# Substitutions in a nanobody against a DUF4365 protein

The target was a bacterial DUF4365 domain-containing protein.

Target sequence: MRHQYSVTQTFQVAHHATRELCAWLWTRPETIDVHSVEDDPAYQKLDVDLLWSTEKASYQVEIKADRLGHRTGNLFFETISNKEKQTPGCFLYTSAHLFFYYFTESRKLYILPMPATRTWFLSRLDQFPERETTTPIPGGYYTTVGRLVSLALLCQEVKGLHIVTIPKGLVF

Starting nanobody, numbered sequentially along the chain: QVQLVESGGGLVQAGGSLRLSCAASGFTSEPYTMAWYRQAPGKEREWVAAIILINGKIKYADSVKGRFTISRDNAKNTVYLQMNSLKPEDTAVYYCYVGEDARYWGQGTQVTVSA

Predicted structure:
Amino acid sequence: MRHQYSVTQTFQVAHHATRELCAWLWTRPETIDVHSVEDDPAYQKLDVDLLWSTEKASYQVEIKADRLGHRTGNLFFETISNKEKQTPGCFLYTSAHLFFYYFTESRKLYILPMPATRTWFLSRLDQFPERETTTPIPGGYYTTVGRLVSLALLCQEVKGLHIVTIPKGLVF
Amino acid sequence: QVQLVESGGGLVQAGGSLRLSCAASGFTSEPYTMAWYRQAPGKEREWVAAIILINGKIKYADSVKGRFTISRDNAKNTVYLQMNSLKPEDTAVYYCYVGEDARYWGQGTQVTVSA
């Protein structure tokens, strides 16, 4: 059972994760530019959080921060981000080339190629248990619906993923 | 308002040279990156050269190394691209890029290299 967090705590975790991942990308030797677009309406419509420009290519990147999932051996791929407002899950609709799934406690970043990871996920959908989680907000909650995906199975079957440990001390 | 104005494009024979300029104005903070990109007809925009102001490094795409030189005149807030030994495959619209808190693009300047 996933632990419940307030919307404020959820935003603080996501914002800190984005800052850490941006700082990490600036340490990569291939990096030309890194730019957060989380507040840009055009990229919000695409479910893209940052733009990473390298010597070889430019990447649109979506970020998911997961506080507890690494301990369970699972990723949580959201299919509905807010059930009450009918907000689609970012994993299903993102235009991103790379999906950064970041386990903040273990500092393990799974870099997932898109759409290949989505295609794999959908081809095996019946194997992944569906779960709901709730996030308290002023005056109520919102409900997120997703699937629990085994880390072991993902690493075994998804070609081209990368795993990185994010160093401590990149941001205050 | 941030303004980026490119100049210096044109028609040149293979083996020739051109110098592109990008006059940048209106910045309220120091940029992270100043760069040149190009886009040939029917192709995606591709990176050409950059000055990475965060660490001071200058980088070039493999296709232009040794032929192109990027430079900056801080006093005039102008970025240059000196293009030597031009080839027909260098034909493209060249765009000035500045990465600050926001991303800014110039309108582009056409470079055409005839055989």
């Amino acid at each position: 059972m996933r632990h419940q967090y307030s919307v404020t705590q959820t935003f603080q975790v996501a914002h800190h994760a984005t800052r850490e991942l941006c700082a990490w990308l600036w340490t990569r030797p291939e990096t030309i530019d890194v730019h957060s677009v989380e507040d840009d309406p055009a990229y919000q419509k695409l479910d893209v959080d940052l733009l990473w420009s390298t010597e070889k290519a430019s990447y649109q990147v979506e970020i998911k921060a997961d506080r507890l999932g690494h301990r369970t051996g699972n990723l949580f791929f959201e299919t509905i981000s807010n059930k009450e407002k009918q907000t689609p899950g970012c994993f299903l609709y993102t235009s991103a080339h790379l999906f950064f799934y970041y386990f903040t406690e273990s500092r393990k970043l799974y870099i997932l190629p898109m759409p290949a990871t989505r295609t794999w996920f959908l081809s095996r959908l019946d194997q992944f248990p569906e779960r709901e989680t709730t996030t308290p907000i002023p005056g109520g909650y919102y409900t997120t619906v997703g699937r629990l995906v085994s880390l072991a199975l993902l690493c075994q079957e998804v070609k081209g993923l990368h795993i990185v440990t994010i160093p401590k001390g990149l941001v205050f | 308002q941030v303004q980026l104005v490119e100049s210096g494009g044109g028609l040149v024979q293979a083996g020739g040279s051109l110098r592109l300029s990008c006059a940048a104005s209106g910045f309220t903070s120091e940029p992270y990156t100043m760069a040149w990109y190009r886009q040939a007809p029917g192709k995606e925009r591709e990176w050409v050269a950059a000055i990475i102001l965060i660490n001071g490094k200058i980088k070039y795409a493999d296709s232009v190394k040794g032929r192109f030189t990027i430079s900056r005149d801080n006093a005039k807030n102008t970025v240059y691209l000196q293009m030597n030994s031009l080839k027909p495959e260098d034909t493209a619209v060249y765009y000035c890029y500045v990465g600050e808190d926001a991303r800014y693009w110039g309108q582009g300047t056409q470079v055409t290299v005839s055989a």

None of these binders was made or assayed, so all structures and effects on binding are predictions.

## The CDR1 and CDR2 contacts

The first mutant carried K59Y in CDR2. The binder's Lys59 had formed a salt bridge with target Glu55, hydrogen-bonded to the backbone of Pro29, and lain against Ile32 and Glu55. Predicted affinity was far lower than for the starting nanobody, which remained the working design. No reliable binding pose emerged, plausibly because a rigid, neutral ring could not replace a flexible chain ending in a positive charge.

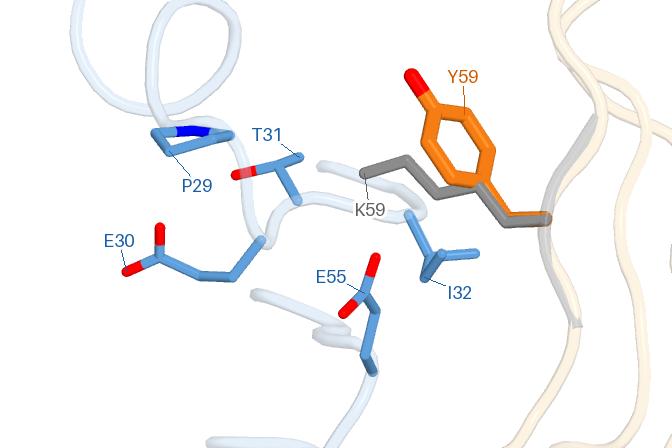
K59Y overlaid on the earlier pose, with the old side chain gray, the new one orange, and target residues including Pro29, Ile32 and Glu55 blue. Here and below, any dashes link polar atoms that lie close in one sampled model; some don't hold up in repeat predictions, and the text doesn't count them.

Y32M+I54V changed binder Tyr32 in CDR1 and Ile54 in CDR2, both of which had rested against target Trp26. The modelled interface improved, and this mutant became the working design. Met32 and Val54 still met Trp26, while binder Thr33 gained packing against target Ile32 and a hydrogen bond to Asp33. Less bulk may have let the loops settle closer, although this comparison could not separate the two substitutions.

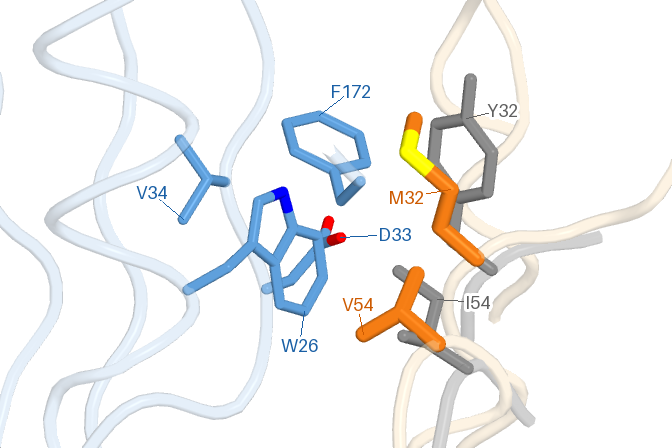
Y32M+I54V beside target Trp26, Asp33, Val34 and Phe172.

In K59R+A102E, the lysine paired with target Glu55 was replaced along with CDR3 Ala102, which only grazed target His35. The mutant was inferior by the score. Arg59 reproduced the lysine's interactions and Glu102 stayed peripheral, so the contacts did not explain the decline.

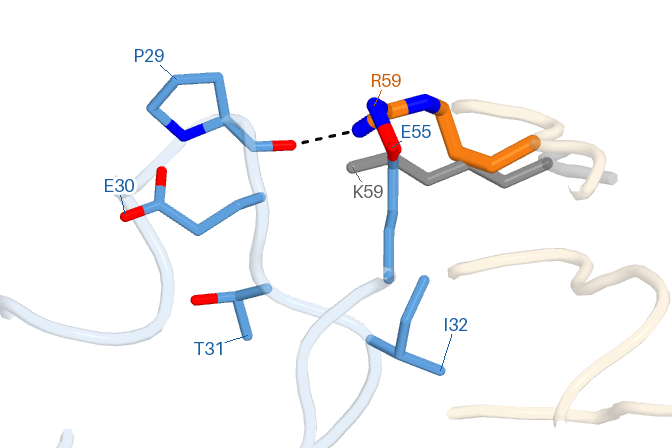
K59R with target Pro29, Ile32 and Glu55.

## Polar side chains of CDR3 and CDR2

R103H altered the CDR3 arginine that lay against target His35 and Leu51 and hydrogen-bonded to Tyr43. The substitution was expected to reduce affinity sharply, and the nanobody could not be placed with confidence. Histidine probably lacked the reach to serve all of these partners.

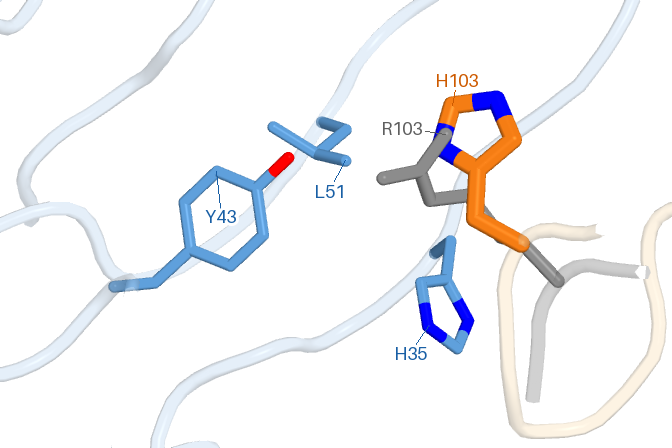
R103H with target His35, Tyr43 and Leu51.

K59Y was then made in the background containing Met32 and Val54, again replacing the lysine that linked target Pro29 and Glu55. The modelled interface deteriorated severely and the pose was uncertain. The substitutions near target Trp26 evidently could not compensate.

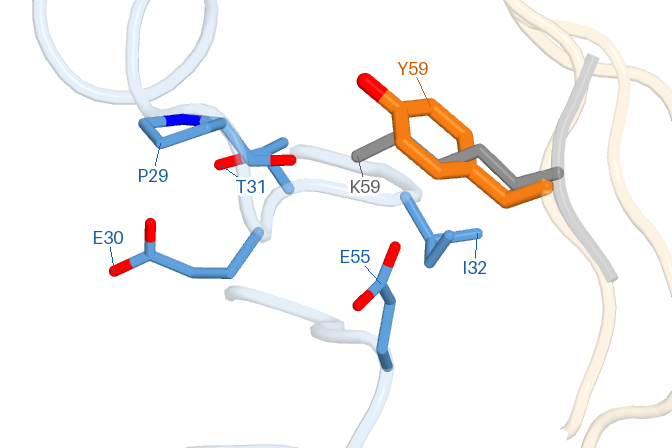
K59Y superimposed on the earlier pose near target Pro29, Ile32 and Glu55.

K59Y+A102V combined the same exchange of the salt-bridging lysine with a change to the alanine at the fringe of target His35. Predicted affinity was much lower, with no dependable pose. Since K59Y alone had done likewise, little could be learned about Val102.

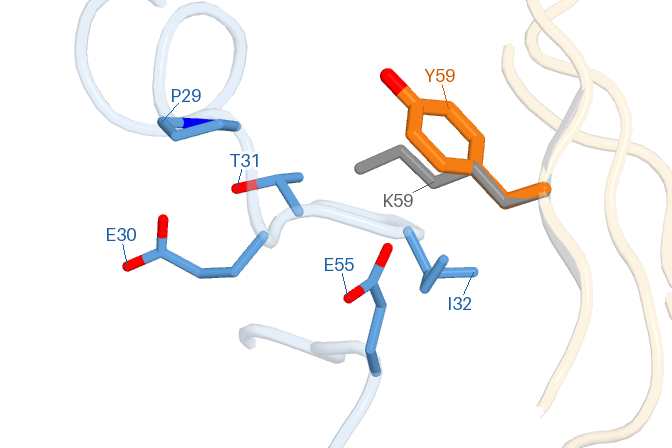
K59Y, from K59Y+A102V, on the earlier pose beside target Pro29, Ile32 and Glu55.

The mutant K59Y+D101S replaced that lysine together with CDR3 Asp101, whose backbone hydrogen-bonded to target His35. By the score it was far inferior, and its placement was unresolved. Tyr59 was probably sufficient cause, leaving the effect of Ser101 unknown.

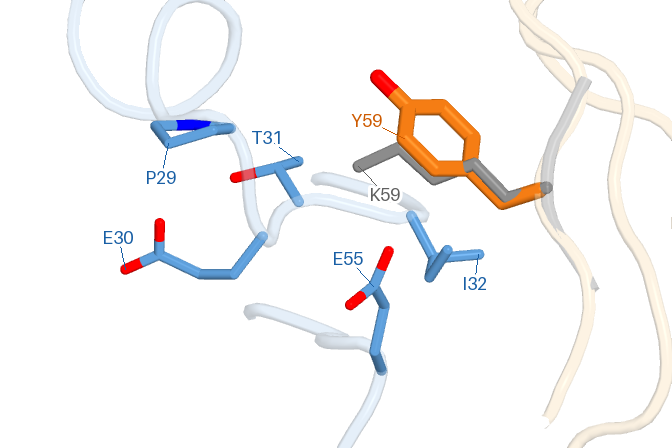
K59Y, from K59Y+D101S, on the earlier pose beside target Pro29, Ile32 and Glu55.

Y97K exchanged the CDR3 tyrosine that both leaned on target Asp33 and hydrogen-bonded to it. A large reduction in affinity was expected, and no trustworthy pose was found. Although lysine complements aspartate in charge, it apparently could not stand in for a broad ring holding a hydroxyl in position.

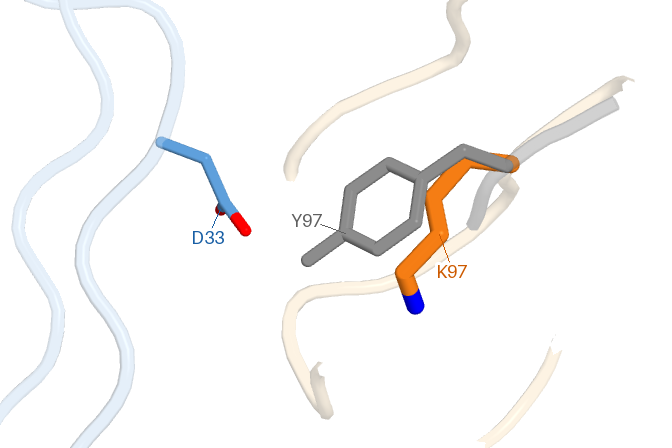
Y97K overlaid on the earlier pose next to target Asp33.

R103D reversed the charge of the binder arginine that spanned target His35, Tyr43 and Leu51. The modelled interface deteriorated greatly, leaving the binding geometry undefined. As with histidine, lost reach was a likely cause, and repulsion from nearby target Asp33 may have added to it.

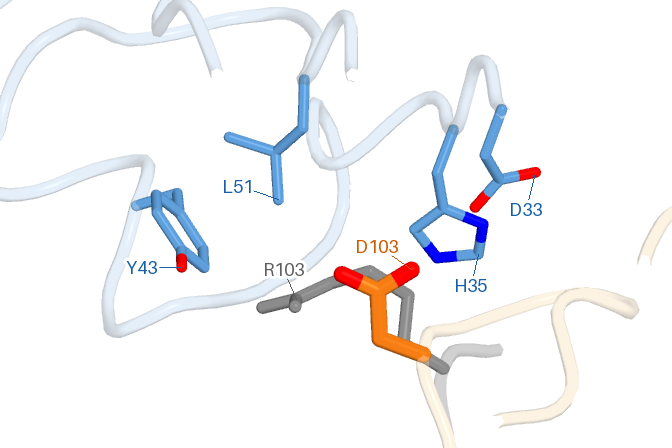
R103D on the earlier pose among target Asp33, His35, Tyr43 and Leu51.

G99N added a side chain in CDR3 where glycine had scarcely contacted target Asp33. Predicted affinity was higher, and the substitution joined the working design. Asn99 packed against and hydrogen-bonded to target Asp33 and His35, and also bonded to the backbone of Val34. The backbone bond from binder Asp101 to target His35 was lost. A compact amide, able both to donate and to accept hydrogen bonds, seemed to suit this polar stretch of strand well enough to outweigh that loss.

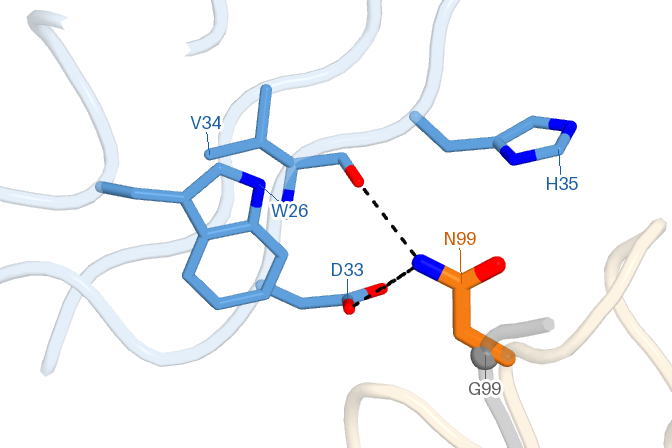
G99N with target Trp26, Asp33, Val34 and His35.

## Around target Trp26 and Ile32

M32Y restored the original CDR1 tyrosine in place of the methionine lying against target Trp26. Predicted affinity was essentially unchanged, and Met32 was retained. Tyr32 met the same tryptophan, suggesting that either side chain offered adequate nonpolar surface. This pointed to I54V as the likelier source of the earlier paired gain, although the background now included Asn99.

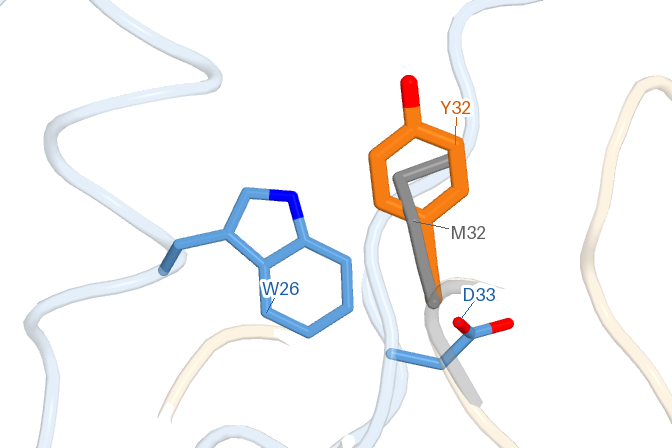
M32Y beside target Trp26 and Asp33.

With K59H, histidine replaced the binder lysine that still bonded to the target's Pro29 backbone and paired with Glu55. The modelled interface deteriorated. His59 packed against target Ile32 and Glu55 and hydrogen-bonded to the latter, but the salt bridge and the Pro29 bond were gone. Being shorter and mostly uncharged, it probably could do only part of the lysine's job.

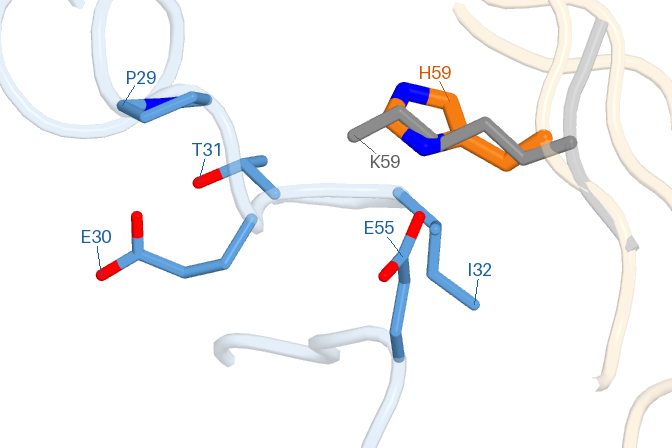
K59H with target Pro29, Ile32 and Glu55.

A50V enlarged a CDR2 alanine that had only brushed target Ile32. This was expected to enhance affinity, and Val50 was carried forward. The valine packed against Ile32, presumably filling a small hydrophobic gap. Hydrogen bonds to the target backbone also shifted: binder Trp47 gained one to Glu55 and binder Lys59 gained one to Thr31, while binder Thr33 lost its bond to Ile32.

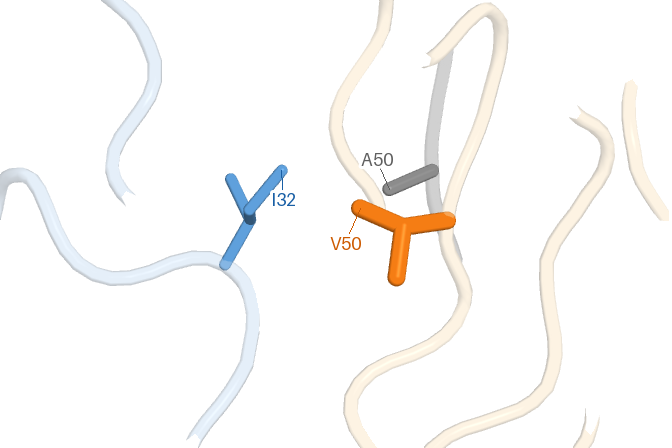
A50V next to target Ile32.

V50W enlarged the same position further, replacing the valine now seated on target Ile32. The result was far inferior by the score and had no well-defined pose. A space that accommodated valine was probably too small for an indole ring.

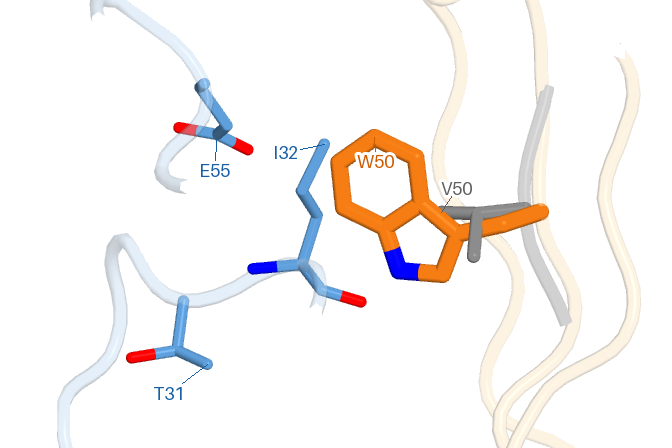
V50W superimposed on the earlier pose near target Thr31, Ile32 and Glu55.

V50F+R103S changed both the valine facing target Ile32 and the arginine contacting target His35, Tyr43 and Leu51. Predicted affinity was far lower, and the complex could not be modelled reliably. Crowding by Phe50 and lost reach at Ser103 would each fit earlier mutants, but neither substitution was examined alone.

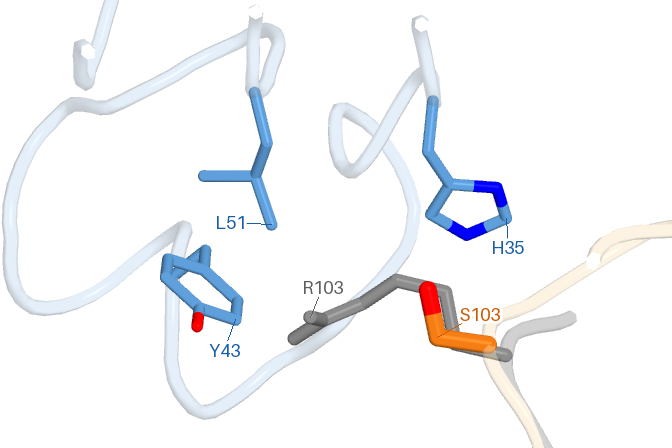
R103S overlaid on the earlier pose with target His35, Tyr43 and Leu51.

## Target Asp33 and the interface rim

T33G removed the CDR1 side chain that touched and hydrogen-bonded to target Asp33. The substitution was expected to reduce affinity. Gly33 made only glancing contact with target Trp26. Elsewhere, binder Asn99 lost its packing against target Asp33 and its bond to His35, and binder Trp47 lost its bond to the target's Glu55 backbone. The threonine therefore seemed to help position other parts of the interface.

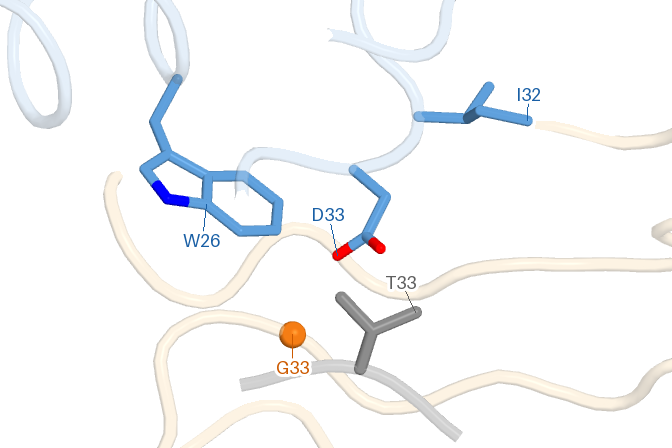
T33G with target Trp26, Ile32 and Asp33.

In Y97N, asparagine took the place of the CDR3 tyrosine that packed against and bonded to target Asp33. The modelled interface deteriorated drastically, with no credible pose. Together with Y97K, this suggested that hydrogen-bonding ability was insufficient here without the size and shape of the ring.

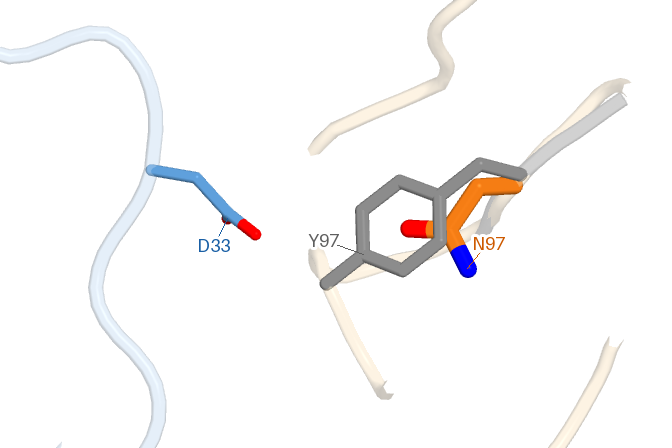
Y97N on the earlier pose beside target Asp33.

N55V+D101T altered CDR2 Asn55 and CDR3 Asp101, then in marginal contact with target Trp26 and His35, respectively. The mutant was about equal by the score and was not adopted. Val55 and Thr101 remained just as peripheral, which probably explained the lack of effect.

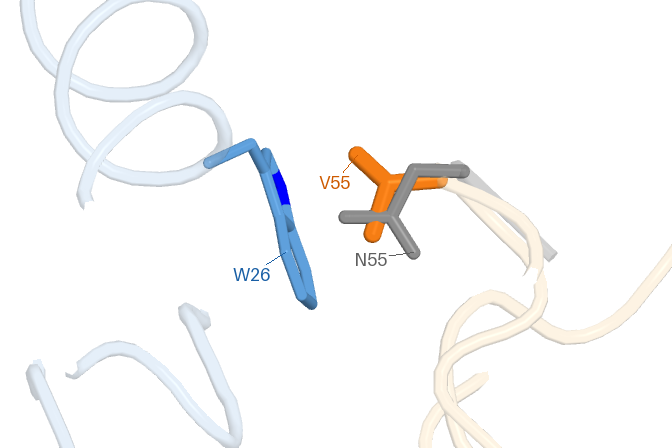
N55V near target Trp26.

## The interface as a whole

The best design carried Y32M+A50V+I54V+G99N. It was far superior to the starting nanobody by the score, and its interface was predicted with confidence.

Final sequence: QVQLVESGGGLVQAGGSLRLSCAASGFTSEPMTMAWYRQAPGKEREWVAVIILVNGKIKYADSVKGRFTISRDNAKNTVYLQMNSLKPEDTAVYYCYVNEDARYWGQGTQVTVSA

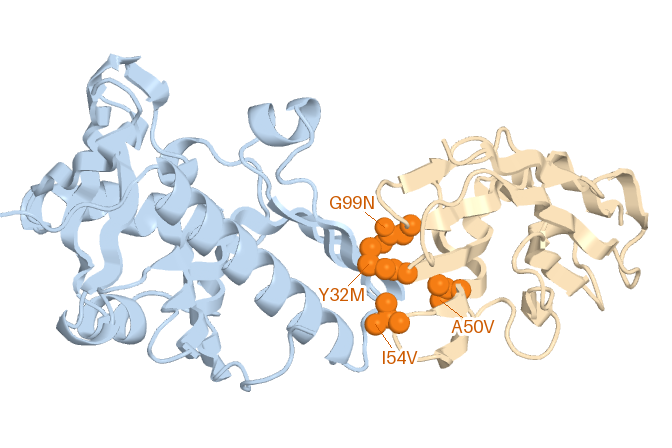
The final complex, with the target pale blue, the binder pale orange, and the side chains of Y32M+A50V+I54V+G99N as orange spheres.

Over target Trp26 and Ile32, the predictions favored closely fitted nonpolar side chains. Binder Met32 (or tyrosine) and Val54 covered the tryptophan, framework Trp47 and CDR2 Val50 covered the isoleucine, and Ile52 touched both. Along the target strand from Asp33 to His35, they favored neutral hydrogen-bonding groups that also packed well: binder Thr33, Tyr97 and Asn99. Long, positively charged side chains completed the interface, with binder Lys59 reaching target Glu55 and the Pro29 and Thr31 backbone, and binder Arg103 reaching target His35, Tyr43 and Leu51.

Within the binder, the predictions argued against tyrosine or histidine at position 59, shorter residues at 103, loss of the ring at 97, glycine at 33, and bulk on the scale of tryptophan at 50.